# Replacements in a minibinder against LptE

The target was the bacterial LPS-assembly lipoprotein LptE.

Target sequence: MKMNIFKRILIFSCALVMTACGYHLGAGPKAPASFGTVAVPIFVNESSEPNIQALITGALIREFNRAGVMIVNEDRAGKILTGRISGYSNTSVARSAAGTVSEYRLSVDINLVLKDRAGKILYQNPAAQLREEYFASGILEQNEQAEAEALQSGVLDFAEDEVRHMLDAVNTGLGNDRL

Starting binder sequence: SERKHRKGAFLGAMRALLKILAKNGVDSKTTIKAAKALEIAFNEFMDNGGDLDSPEEIVDFAQDFYDEFMSQ

Folding the sequences together gives this model.
Amino acid sequence: MKMNIFKRILIFSCALVMTACGYHLGAGPKAPASFGTVAVPIFVNESSEPNIQALITGALIREFNRAGVMIVNEDRAGKILTGRISGYSNTSVARSAAGTVSEYRLSVDINLVLKDRAGKILYQNPAAQLREEYFASGILEQNEQAEAEALQSGVLDFAEDEVRHMLDAVNTGLGNDRL
Amino acid sequence: SERKHRKGAFLGAMRALLKILAKNGVDSKTTIKAAKALEIAFNEFMDNGGDLDSPEEIVDFAQDFYDEFMSQ
């Protein structure tokens, strides 16, 4: 077996020459102070996937915190985010020619609503979907790990997107002007 | 977001590698090993400041990986 020393150097150089930048990662979207406080009661899980409500609820709380929104108990919150998880699916969408590596699509169906204390709907997404694609080789333990990692990754993206949508909806709505 | 871009680039690279492996008649066990090794190589490349901004760069990455992997 002959290895090209120049190709080895190029691979290592591609990995090593890219200098680590002093990049600041704290610059997510920020809520204005007028957004106020939010409660996120644990989502109702009507799906077949156990414990997914904890993952989704927790990720939404963390994203609100990153945006500078204070999370408080429901009885003290200016806004209340509620949700329902109605479906969980994991389907094969492609296979390699040998059928040994498959691409899967993970989908979670979520209904969520943000209201103020008067019950006014500030934002809703009645057909929200968490989607994530991943590859697996058909080895059971590795497939379960790949699915779990995909779910975690998809939950993070979902929470980031939905919090951004909620911030945008409130900023453009009349509710901000009256607080 | 950077996370969504990175995911899309990885999916593209894996699809390209699987296509290259199939075109060359690579067996099942070697295909699985190559797919696992691609994920490691891709993550190291991106973690060290790499970027794949176009379909051409993604395909080139997969081809370069295949050439190196099969040359062992």
């Amino acid at each position: 077996m002959k290895m090209n020393i120049f190709k080895r150097i190029l691979i290592f150089s591609c990995a090593l020459v890219m200098t680590a930048c002093g990049y600041h990662l704290g610059a997510g979207p920020k809520a204005p102070a007028s957004f106020g406080t939010v409660a996120v009661p644990i989502f109702v899980n009507e799906s077949s996937e156990p414990n997914i409500q904890a993952l989704i609820t927790g990720a939404l709380i963390r994203e609100f915190n990153r945006a500078g929104v204070m999370i408080v108990n429901e009885d003290r919150a200016g806004k209340i985010l509620t949700g329902r998880i109605s479906g969980y699916s994991n389907t094969s969408v492609a296979r390699s020619a040998a059928g040994t590596v498959s691409e899967y699509r993970l989908s979670v169906d979520i209904n969520l609503v943000l209201k103020d204390r008067a019950g006014k709907i500030l934002y809703q997404n009645p057909a929200a979907q968490l989607r994530e694609e991943y590859f697996a080789s058909g080895i059971l333990e590795q497939n379960e790990q790949a699915e779990a990692e995909a779910l975690q990754s998809g939950v993070l993206d979902f929470a980031e997107d939905e919090v951004r949508h909620m911030l945008d909806a409130v900023n453009t709505g009349l509710g901000n002007d009256r607080l | 977001s950077e996370r969504k871009h990175r995911k899309g680039a990885f999916l593209g690279a894996m699809r390209a590698l699987l296509k290259i492996l199939a075109k060359n008649g690579v067996d099942s066990k070697t295909t699985i090993k190559a797919a696992k090794a691609l994920e490691i190589a891709f993550n190291e490349f991106m973690d060290n400041g790499g970027d794949l901004d176009s379909p051409e760069e993604i395909v080139d990455f997969a081809q370069d990986f295949y050439d190196e992997f099969m040359s062992q």

All structures and outcomes here were computed, and none was checked by experiment.

## Helix 2 and the C-terminus

The first mutant was I32W/N48H/Q72Y. In the binder's helix 2, I32 rested against target T100 and S137, while N48 and the terminal Q72 had no consistent partner. The mutant ranked far worse than the starting sequence, which remained the working design. It could not be placed reliably on the target. Tryptophan may have been too bulky for the space beside the target's loops, though its effect was not separated from the other two.

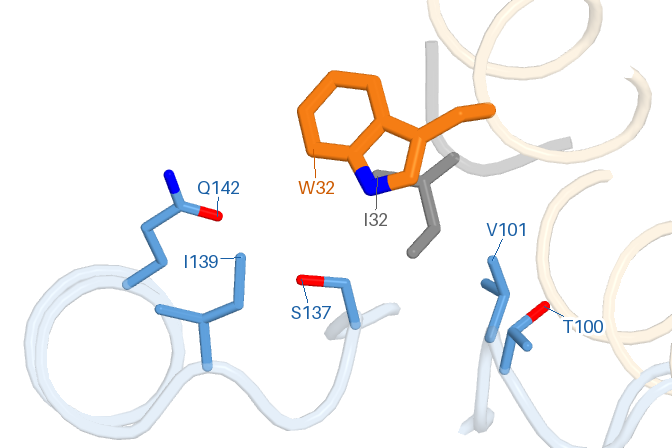
I32W laid onto the earlier pose near target T100, V101 and S137, with the old side chain gray, the new one orange and target residues blue. Each close-up shows one of several predicted models, with close polar atoms joined by dashes; the text counts only contacts that most of the models share.

N48E/Q72V changed the same two peripheral binder positions, neither in steady contact with LptE, and left I32 alone. It was predicted to bind worse and was dropped. Its placement was uncertain, and the contacts offered no explanation. Because these positions could matter without any change at I32, the previous loss could not be pinned on tryptophan.

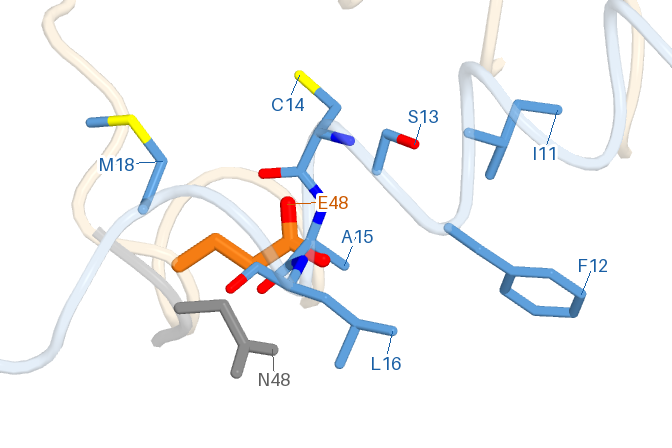
N48E laid onto the earlier pose, with target I11 through L16 and M18.

## Helix 1, target F135 and the acidic helix

In F10V/L11H/D67Q, the main contact at stake was binder L11, which lay against target E133 and F135. Binder F10 only grazed F135, and D67 in helix 3 had no regular contact. The combination was expected to hurt and was not kept. No dependable binding arrangement emerged. Shrinking F10 and putting a polar ring at position 11 may have left the target's phenylalanine less well covered.

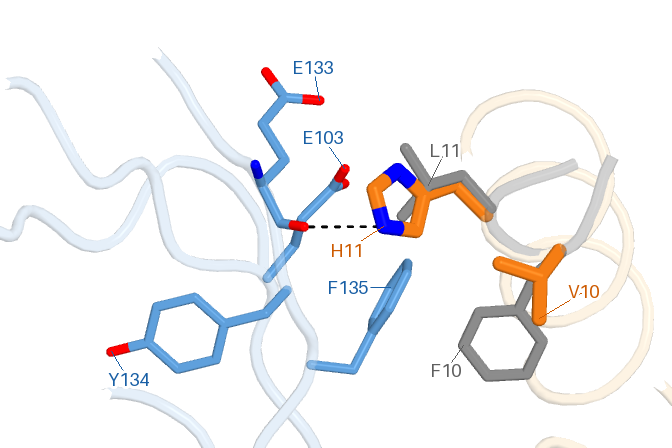
L11H and F10V beside target E103, E133, Y134 and F135.

R3S/G50L replaced binder R3, which formed salt bridges with target D157 and E160, and a loop glycine with no lasting contact. This mutant ranked worse, leaving the working design unchanged. Its position on LptE was unresolved. Serine is short and neutral, so losing the charge pairs was a plausible cause, although leucine might also have strained a loop suited to glycine.

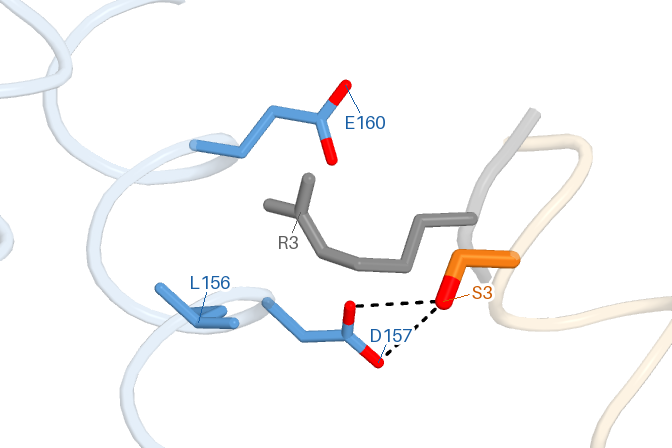
R3S near target L156, D157 and E160.

K4R was a single replacement of a binder lysine that leaned on target D157 and paired with D161. Predicted binding was about the same, and the working design kept lysine. The arginine retained the D161 salt bridge without the packing against D157, which suggested that either positive side chain could serve here.

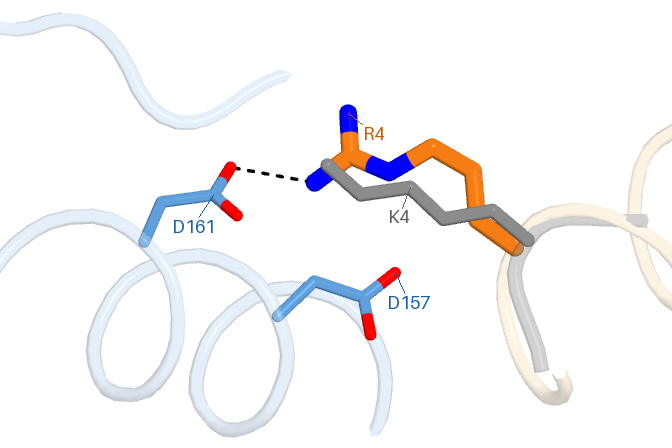
K4R with target D157 and D161.

Next came L18Y/D67P. Binder L18 sat against the hydrophobic target residues V101 and F135, whereas D67 made no stable contact. The pair was predicted to weaken binding greatly and was discarded. With no trustworthy complex to inspect, two explanations stayed open: tyrosine could have crowded a site that fitted leucine, or proline, which lacks a backbone hydrogen-bond donor, could have disrupted helix 3.

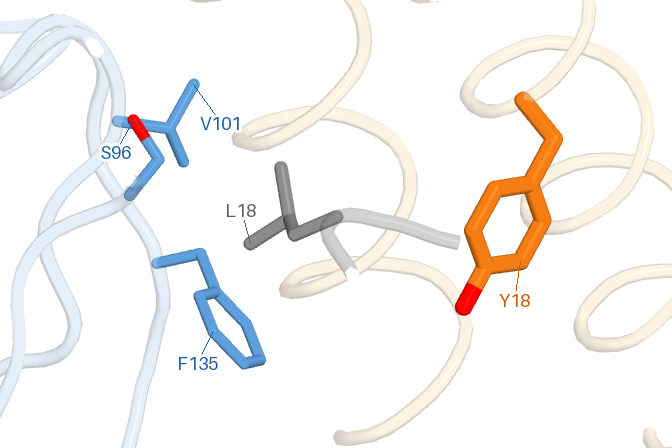
L18Y laid onto the earlier pose near target S96, V101 and F135.

K4L put a hydrophobic side chain in place of the binder lysine that contacted target D157 and D161. The mutant was predicted to bind worse and was set aside. It found no well-defined position on the target. Since arginine had been tolerated and leucine cannot form a salt bridge, position 4 appeared to need positive charge opposite these aspartates.

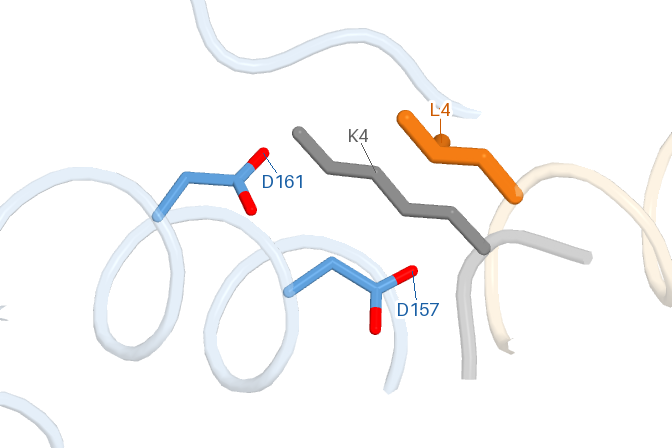
K4L with target D157 and D161.

## The start of helix 2 and the T100 loop

S28G removed the side chain of a binder serine that pressed against target T100. It ranked better and became the working design. G28 made a backbone hydrogen bond to T100, and binder T31 gained contact with target V101. Removing the side chain probably let this end of the helix settle closer to the target loop.

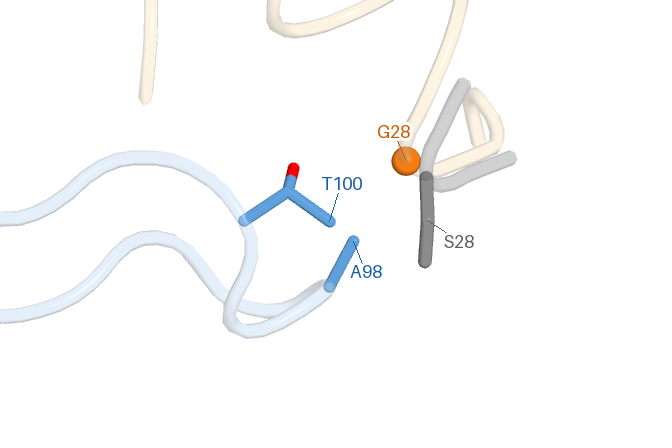
S28G beside target A98 and T100.

## Charged and hydrophobic positions along helix 1

On the G28 background, R3Q/K4Q/L18N exchanged three binder residues for neutral amides. R3 had paired with target D157 and E160, K4 with D161, and L18 had covered V101 and F135. The mutant was predicted to bind far worse and went no further. No reliable placement was found. It gave up both charge pairing and hydrophobic packing, either of which could have accounted for the loss.

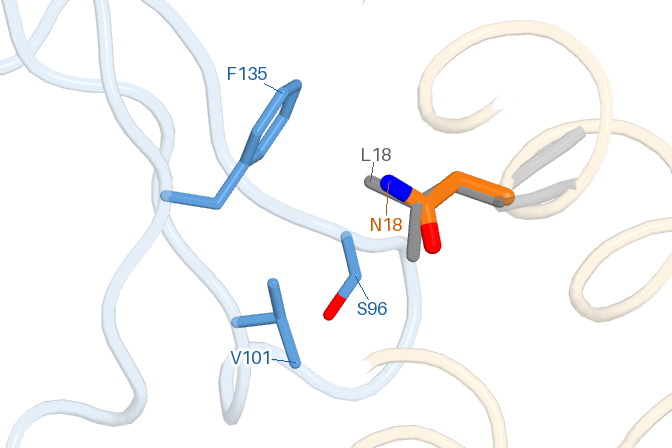
L18N laid onto the earlier pose near target S96, V101 and F135.

K4R/L11K revisited binder K4, then paired with target D161, and L11, which lay against E133 and F135. Together the replacements were predicted to strengthen binding, and both joined G28 in the working design. R4 now formed salt bridges with target D157, E160 and D161 and a hydrogen bond to the D157 backbone. K11 preserved leucine's packing while adding salt bridges to target E132 and E133. Nearby, binder R15 lost its bridge to E133 and came to rest on F135.

Lysine seemed to suit this mixed surface, since its hydrocarbon stem can lie against a ring while its tip reaches carboxylates. The earlier neutral result for K4R pointed toward L11K, but that test preceded G28 and R4's contacts had since changed, so the credit stayed with the pair.

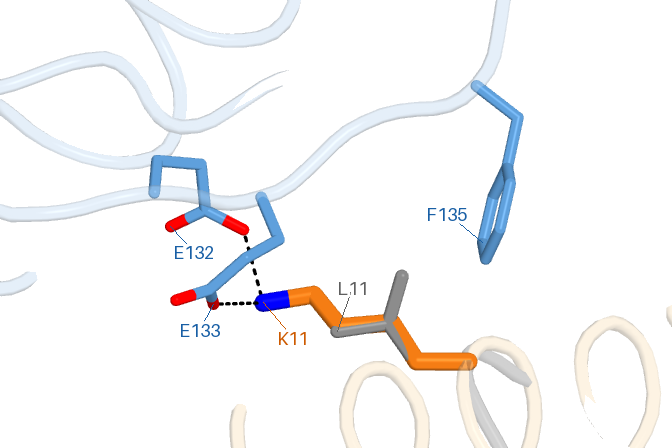
L11K near target E132, E133 and F135, with the old binder laid onto the new pose.

## Both ends of helix 2

D27F/G28Y/N48W introduced three aromatic side chains. Binder D27 had brushed target A98, G28 had held its backbone hydrogen bond to T100, and N48 by now lay against target I9. The mutant ranked far worse and was not retained. Its binding geometry was uncertain. Tyrosine at position 28 could have blocked the close approach that glycine allowed, though the other bulky replacements may have contributed.

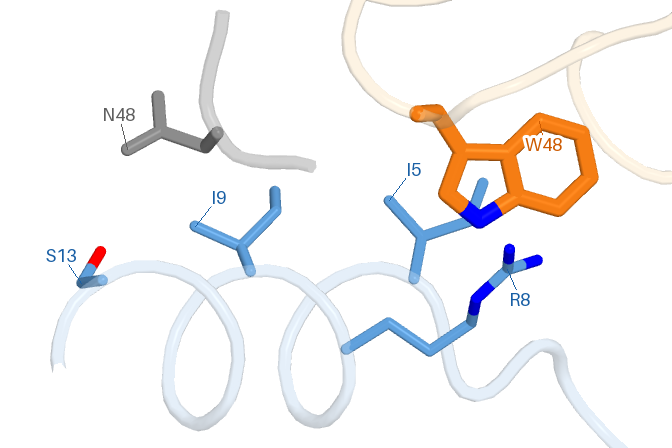
N48W laid onto the earlier pose near target I5, R8, I9 and S13.

## Around target E132 and the edges of the interface

K7Y/A22Q altered two positions in helix 1. Binder K7 had lain along target E132, formed salt bridges with E132 and D157, and hydrogen-bonded to S153, while A22 just reached target A97. The pair was expected to hurt, so the working design stood. The binder shifted, with Y7 against E132 and hydrogen-bonded to the target's E133 backbone, and Q22 against A97. These contacts may not have repaid the lost salt bridges in this particular arrangement, but neither replacement was tested alone.

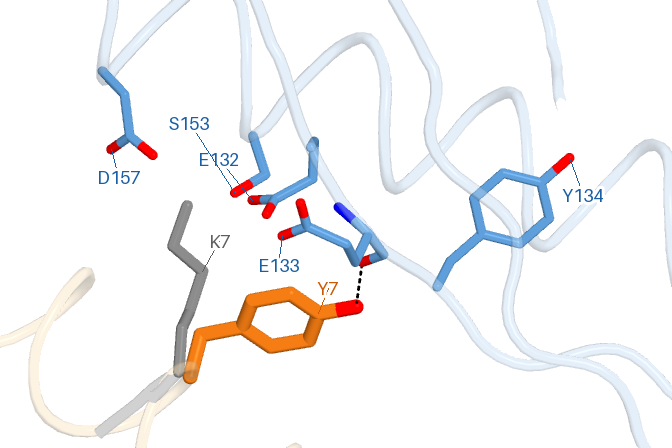
K7Y among target E132, E133, Y134, S153 and D157.

A22Q/E39K combined the same replacement beside target A97 with a charge reversal at binder E39, which had no regular partner. It ranked about level with the working design and was not adopted. The binder again moved, Q22 met A97, and K39 formed a salt bridge with target E149. The contacts did not explain why these additions brought no net gain.

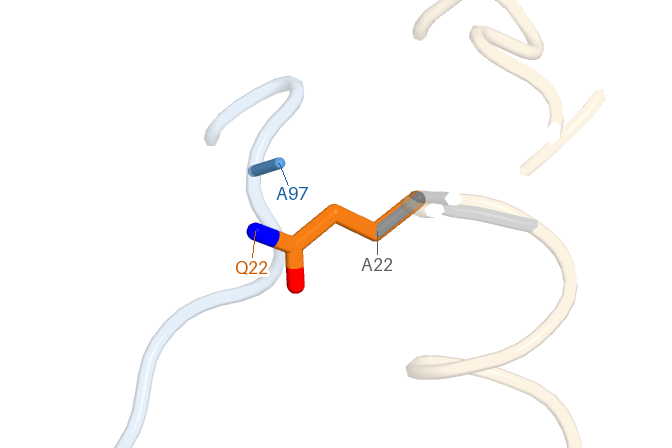
A22Q beside target A97, with the old binder laid onto the new pose.

K7S/D27V/F45V replaced the binder lysine that engaged target E132, S153 and D157, along with D27 and F45, which lightly touched target A98 and I9 respectively. It was predicted to weaken binding sharply and was rejected. The complex was too uncertain to read. Serine probably could supply neither lysine's charge pairing nor its reach, and losing the large F45 side chain might also have loosened the binder's own fold.

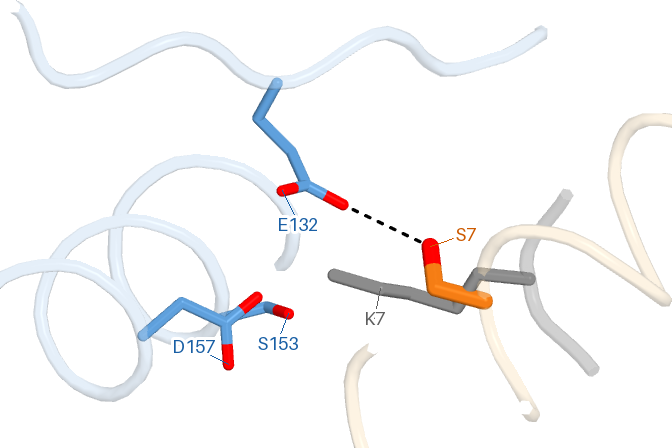
K7S near target E132, S153 and D157.

## The T100 loop and the target's N-terminal segment

G28M/F45W/G49I enlarged three binder residues. G28 had hydrogen-bonded to target T100, while F45 and G49 made glancing contact with target I9 and F12. This mutant was predicted to bind far worse and was not carried forward. In a shifted pose, M28 leaned on T100 without the backbone hydrogen bond, and binder T31 lost target V101. I49 met target L10, but W45 had no steady partner. The loss of both contacts gained with S28G supported a need for minimal bulk at position 28, without isolating it.

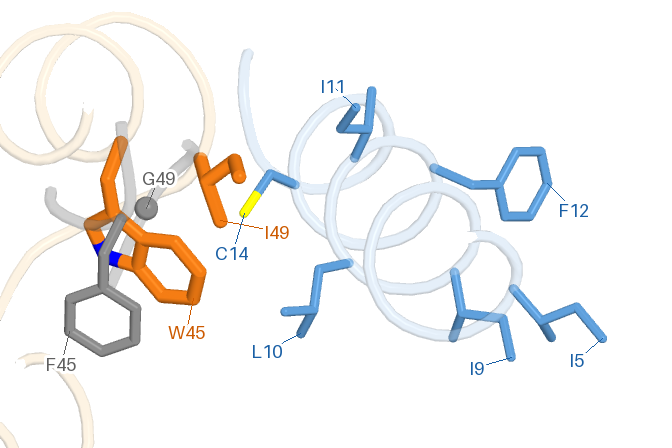
F45W and G49I near target I9, L10, I11 and F12.

## The target helix from Q142 to D157

K7Y/K36A/E39K changed binder K7, the partner of target E132, S153 and D157, together with K36, which skimmed target Q142, and E39, which had no consistent contact. It ranked far better, and all three replacements entered the working design. The binder repositioned so that Y7 lay against E132 and S153 and hydrogen-bonded to the target's E133 backbone. K39 paired with target E149, A36 remained marginal to Q142, and binder S1 gained a hydrogen bond to target E160.

Alongside A22Q, K7Y had ranked worse and E39K about the same, so their value seemed to depend on context. Y7 and K39 may have stabilized the shifted pose together, perhaps helped by removing a neighboring positive charge at position 36. The absence of Q22 could also have mattered.

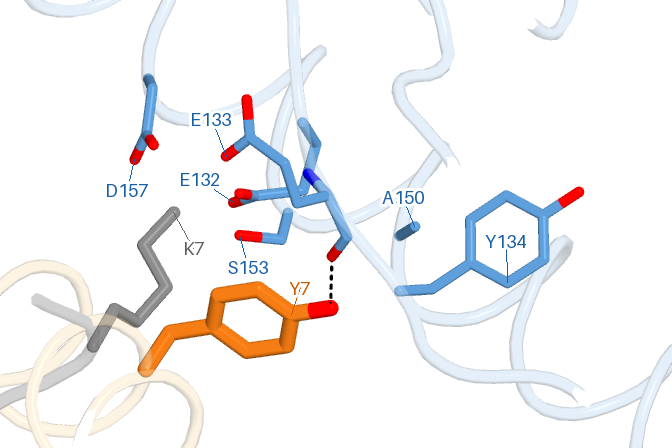
K7Y among target E132, E133, A150, S153 and D157.

## The whole interface

The best design overall carried K4R/K7Y/L11K/S28G/K36A/E39K. It was predicted to bind far better than the start, with a confidently modelled interface.

Final binder sequence: SERRHRYGAFKGAMRALLKILAKNGVDGKTTIKAAAALKIAFNEFMDNGGDLDSPEEIVDFAQDFYDEFMSQ

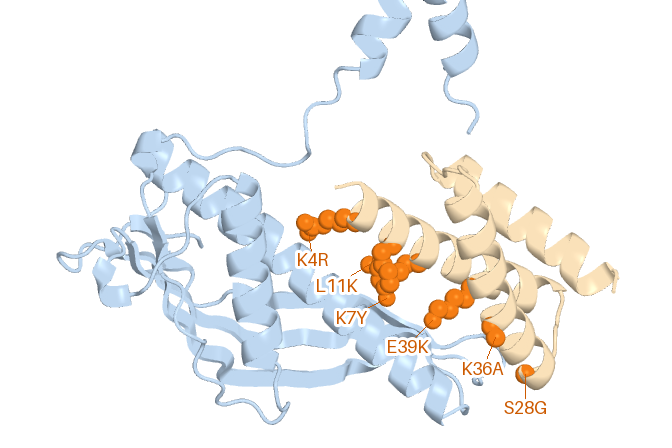
The whole final complex, with the target pale blue, the binder pale orange and side chains that differ from the start as orange spheres.

The predictions favored long, positive side chains facing LptE's acidic residues: binder R3 and R4 opposite D157, E160 and D161, K11 opposite E132 and E133, R15 opposite E103, and K39 opposite E149. They also favored hydrophobic cover for target F135 and V101, supplied by binder M14, L18 and T31 and by the side chains of K11 and R15. Position 7 suited a residue long enough to pack and hydrogen-bond, with tyrosine favored in the company of A36 and K39. At target T100, the preferred arrangement was glycine at binder position 28 with isoleucine retained at 32.

The predictions disfavored neutral replacements at binder positions 3 and 4, serine at 7, tyrosine or asparagine at 18, and added bulk at 28 or 32. No mutant that altered positions 45 to 50 was expected to help. Apart from K4L, these cautions came from combined replacements, so they applied more firmly to the combinations than to any single residue.